User: The target is a PAC domain-containing protein from Sphingomonadaceae: MTNTLIYAPGIITSSPVERVGDDVPPATALPGLPARWWCDLSDDSLRWEHGVFDLFGIARGQRLDRRAIVEMYAAPSRDLLDHLRSTAIATRGSFTFEAEIVRPDGAMRWMRVVADTVATNGRTTHLYGTKCDITHEMSAAVTVTATTA

The starting design is a 94-residue minibinder: MTIKELRKRILEVKKIEDKKEAFKEILEIREELDEILVNKELTLEELDEIFDIDNIAYDIIAENEDEIDEELYEKLRKPFEAKPFKKIEENKKK

Where do they meet?

Reply: The site spans target strands carrying R36, W38, R47 and Y128, a loop running through L30 to P34, and the stretch from E49 to D54. The binder faces it mainly with its third helix. All structures and binding effects here are computed, not measured.

User: What does R77->K do in the binder's fourth helix?

Reply: It is predicted to leave binding about the same. R77 lies against target L33, hydrogen bonds to H136 and forms a salt bridge with E137. Lysine keeps only the L33 contact and adds G32 as the pose shifts, so those polar links appear dispensable. The mutation is not kept.

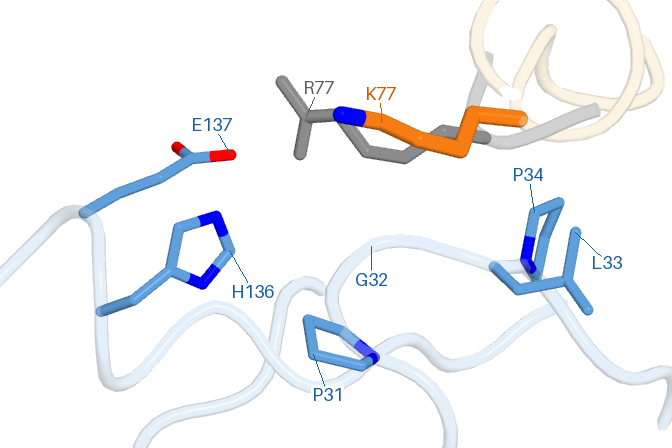
R77->K near target L33, H136 and E137, with the old side chain gray, the new one orange and target residues blue. Throughout, dashed lines are the polar contacts of just the one model drawn; the text goes by what most predictions agree on, which may be fewer bonds.

User: What about R30->L, F51->H and I88->V together?

Reply: This design is expected to be a much weaker binder and is discarded. R30, in the second helix, loses its hydrogen bonds to target P34 and R36. F51, in the third, spreads across target R36, W37, R47, W48 and E49, whereas the smaller, more polar histidine meets only W38. Position 88 makes no lasting contact either way. Losing the broad phenyl contact is a plausible cause, but this step cannot separate it from losing R30.

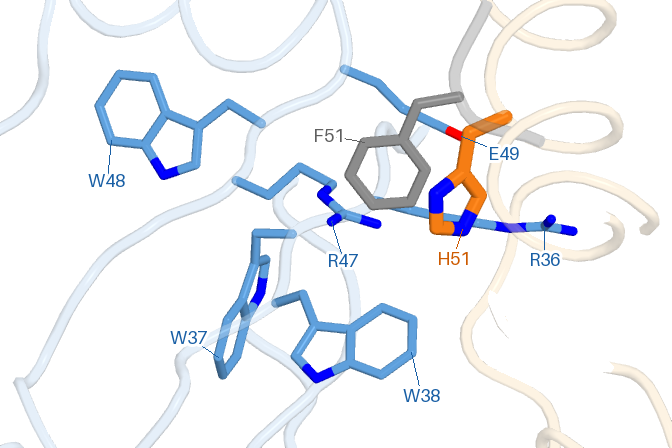
F51->H with target R36, W37, W38, R47, W48 and E49.

User: And N55->D, in the third helix?

Reply: That is predicted to strengthen binding, making this the best design so far. Like asparagine, aspartate rests against target E49 and H50 and hydrogen bonds to the H50 backbone. Its negative charge beside E49 looks unfavorable, so the local contacts do not explain the gain. The shifted pose may: binder D52 gains a salt bridge with target R47, and binder Y58 reaches target L30.

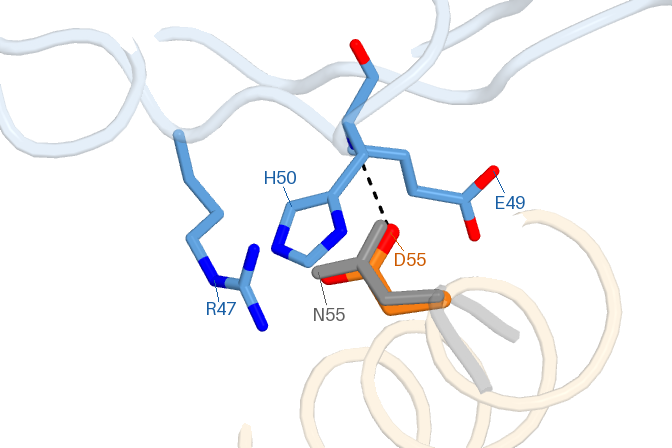
N55->D beside target R47, E49 and H50.

User: How does the loop mutation F80->Q fare?

Reply: Predicted binding is essentially unchanged, so it is not adopted. F80 touches target P34, R36 and T130, while glutamine keeps only P34. The ring seems unnecessary, though a new salt bridge from binder K87 to target D116 could be compensating.

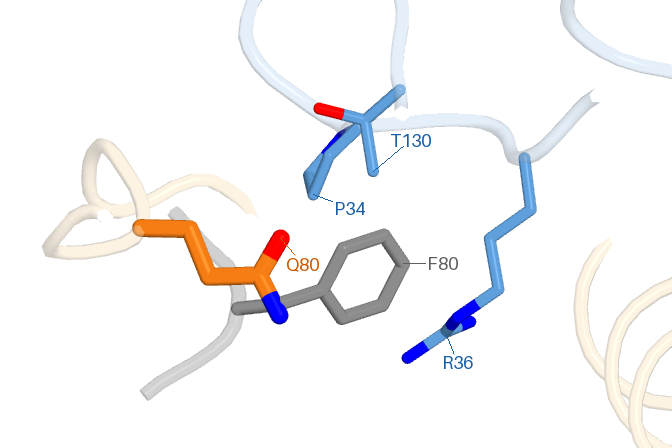
F80->Q near target P34, R36 and T130, with the old binder overlaid on the new pose.

User: What happens with Y58->F?

Reply: The mutation is predicted to weaken binding, and tyrosine stays. From the third helix, Y58 contacts target L30, L33, H50 and G51 and hydrogen bonds to target D54. Phenylalanine lacks the hydroxyl for that bond and retains only L33 and G51. Binder Y73 also loses its bond to the target P31 backbone. The hydroxyl probably helps hold the ring, and the binder around it, in position.

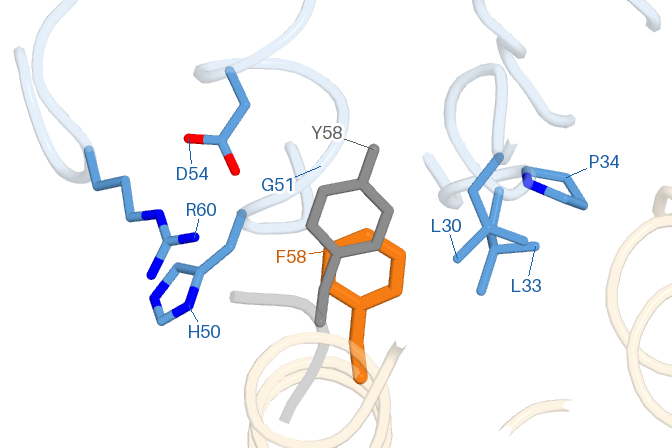
Y58->F among target L30, L33, H50, G51 and D54.

User: What about D69->S?

Reply: No real change in binding is predicted, and it is not kept. This binder loop position has no lasting target contact with either side chain. The pose moves and adds a few contacts elsewhere, without evident benefit.

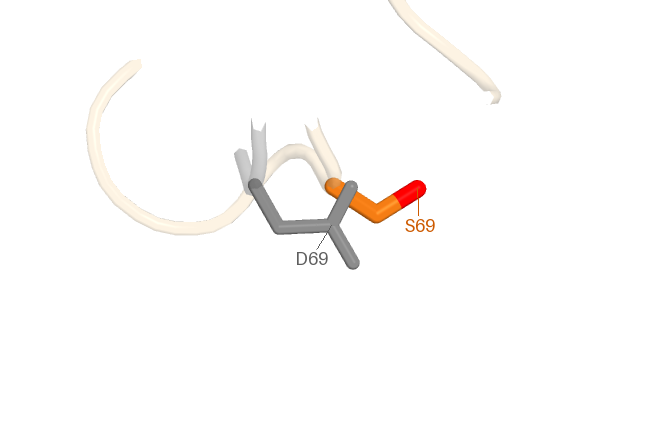
D69->S, with no target residue near enough to draw.

User: How do D55->E, A62->S and F85->M fare together?

Reply: The combination is expected to be a weaker binder and is set aside. The longer glutamate at 55 gives up the contacts with target H50 for a backbone hydrogen bond with E49. Serine at 62 loses a faint touch on target L30. In the fifth helix, F85 lies against target R36 and Y128, while methionine meets S94 instead. Binder Y58 also loses its bond to target D54. Any of the three mutations could be responsible.

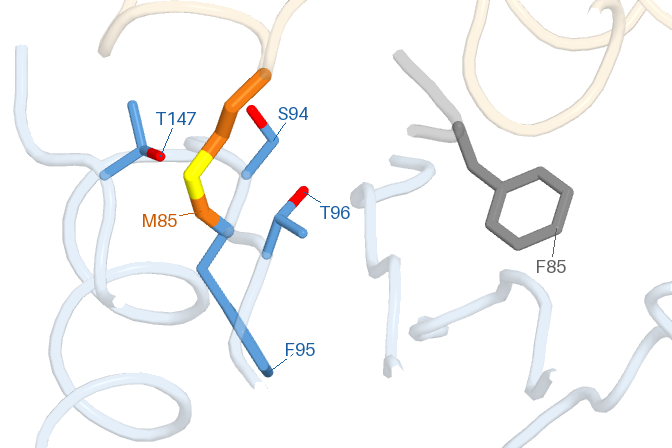
F85->M near target S94, F95 and T96, with the old binder overlaid on the new pose.

User: And E65->P, F80->Q and K87->N?

Reply: Together they are predicted to strengthen binding, and all three enter the best design so far. Loop residue E65 rests on target L30, whereas proline just grazes A27. Q80 gives up the phenylalanine's contacts, and position 87 has none before or after. The pose shifts, and binder D48 gains a backbone hydrogen bond with target R47. These contacts hardly explain the gain. Proline might stiffen the loop, but no mutation can take the credit, and F80->Q alone is neutral in the earlier step.

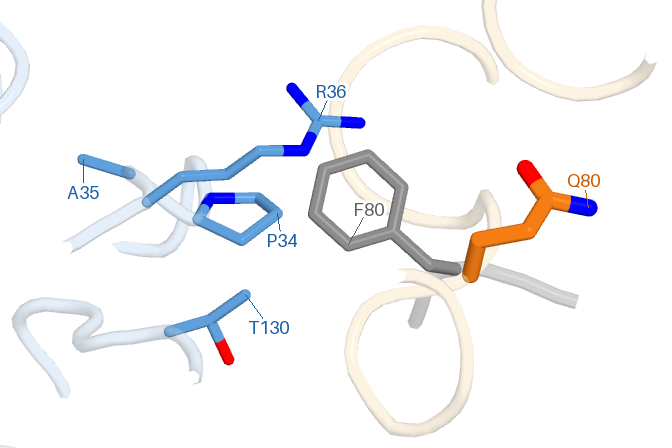
F80->Q beside target P34, A35, R36 and T130.

User: What does Y73->F do?

Reply: A weaker binder is expected, so it is not carried forward. Y73, in the fourth helix, lies on target L30 and L33 and hydrogen bonds to the P31 backbone. Phenylalanine keeps only L33. The hydroxyl can pair with an exposed backbone carbonyl, which plausibly steadies the ring against this loop in this design.

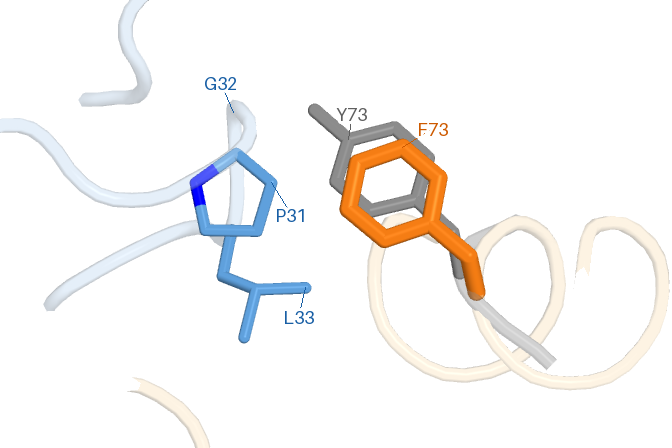
Y73->F by target P31, G32 and L33, with the old binder overlaid on the new pose.

User: What about R77->K with P84->N and I88->V?

Reply: Binding is predicted to stay about level, and none is kept. Position 77 trades target L33 for G32, position 84 brushes Y128 with either residue, and position 88 still has no lasting contact. Binder Q80 gains a hydrogen bond to target R36. Again, arginine at 77 seems replaceable by lysine.

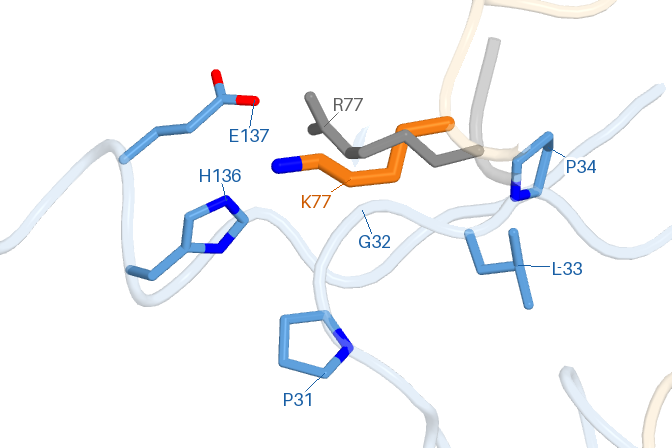
R77->K near target G32, L33, H136 and E137.

User: And F85->D?

Reply: This is predicted to weaken binding, so F85 remains. It packs against target Y128 and makes a backbone hydrogen bond with it. Aspartate loses both, and the backbone bond between binder D48 and target R47 disappears as the pose moves. Since methionine also leaves Y128 in the earlier combination, an aromatic ring seems better suited to holding that tyrosine.

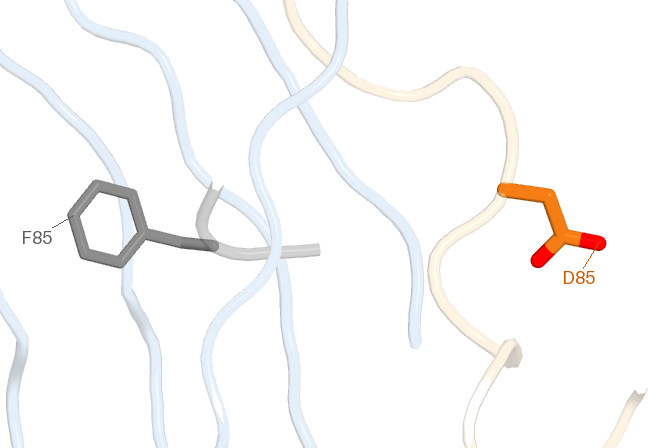
F85->D, with the old binder overlaid on the new pose and no target residue close enough to draw.

User: How does K83->I fare?

Reply: It is expected to be neither a stronger nor a weaker binder, and is not adopted. The loop lysine has no lasting target contact, and isoleucine only skims Y128, apparently too lightly to matter.

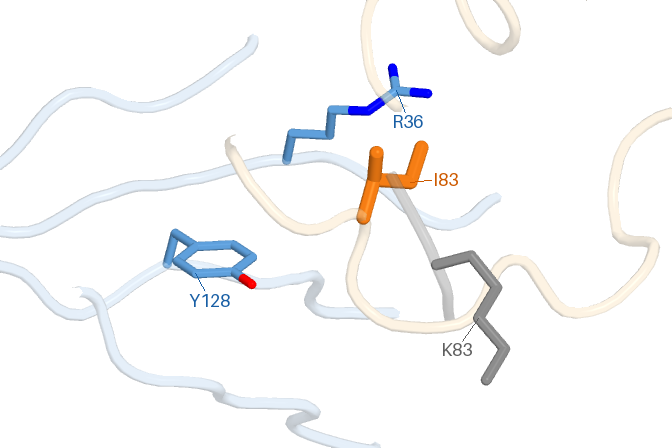
K83->I near target R36 and Y128.

User: What if Y73->F, K83->I and N91->E come together?

Reply: Predicted binding barely changes, and the best design so far stands. F73 again lacks the bond to target P31, this time resting on L30. I83 grazes target R36 and Y128, and position 91 stays out of contact. The cost of Y73->F therefore seems to depend on context. The other mutations may offset it, but their contacts do not show how.

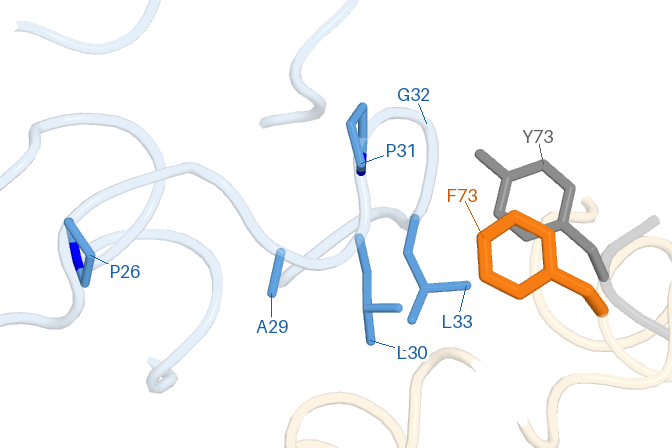
Y73->F beside target L30, P31, G32 and L33.

User: What does E89->I do?

Reply: It has little predicted effect on binding and is not kept. In the fifth helix, E89 makes no lasting target contact, and isoleucine merely brushes V118, probably burying little surface.

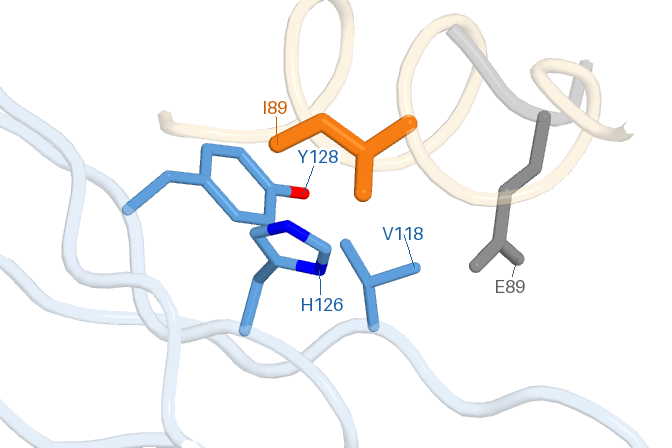
E89->I near target V118, H126 and Y128, with the old binder overlaid on the new pose.

User: And I61->L?

Reply: Binding is expected to be much the same, so isoleucine stays. Leucine turns a glancing contact with target L30 into fuller packing, but either hydrophobic shape seems adequate at this end of the third helix.

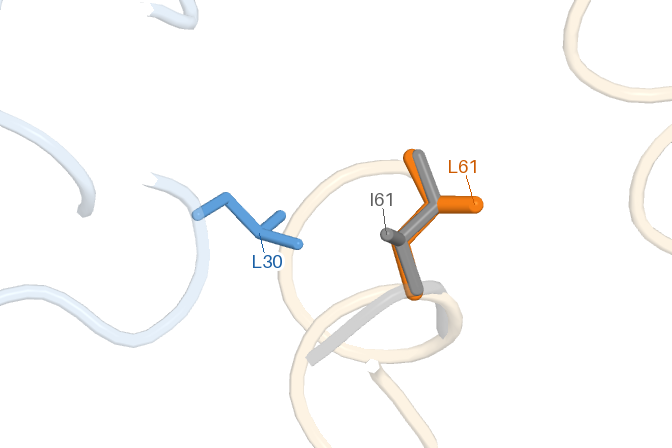
I61->L next to target L30.

User: Which design comes out best overall?

Reply: The one carrying N55->D, E65->P, F80->Q and K87->N. It is expected to be a stronger binder than the start, and its interface is predicted with confidence.

Its sequence is: MTIKELRKRILEVKKIEDKKEAFKEILEIREELDEILVNKELTLEELDEIFDIDDIAYDIIAENPDEIDEELYEKLRKPQEAKPFKNIEENKKK

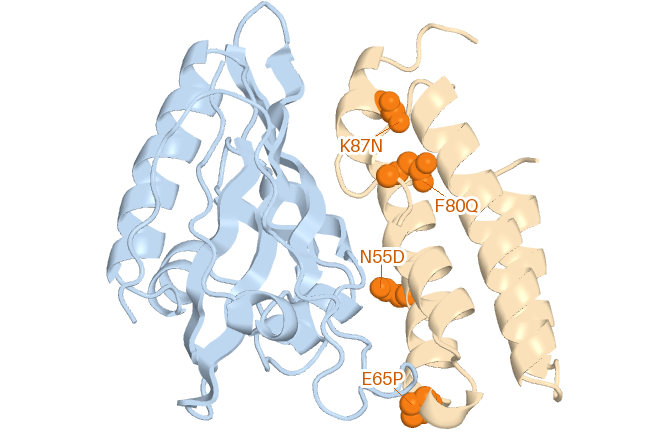
The final complex, with the target pale blue, the binder pale orange and side chains that differ from the start as orange spheres.

User: What does this target want from a binder?

Reply: The predictions favor a helix that combines aromatic rings with acidic side chains. Binder F51 covers target R36, W37, W38, R47 and E49, although it is never changed alone. Around it, binder D34 and D54 pair with target R36, D48 and D52 with R47, and D59 with R60, all roles read from the structure alone. At binder position 55, aspartate is favored over asparagine.

Beyond that, the predictions favor tyrosine at binder position 58 to bond with target D54, phenylalanine at 85 against target Y128 and, less consistently, tyrosine at 73 for the target P31 backbone. They also favor P65, Q80 and N87 as a set.

They argue against removing those tyrosine hydroxyls, putting aspartate at 85, or making either the combination containing R30->L and F51->H or the one containing D55->E and F85->M. Extra hydrophobic contact at the rim, from binder positions 83 or 89, brings no predicted gain.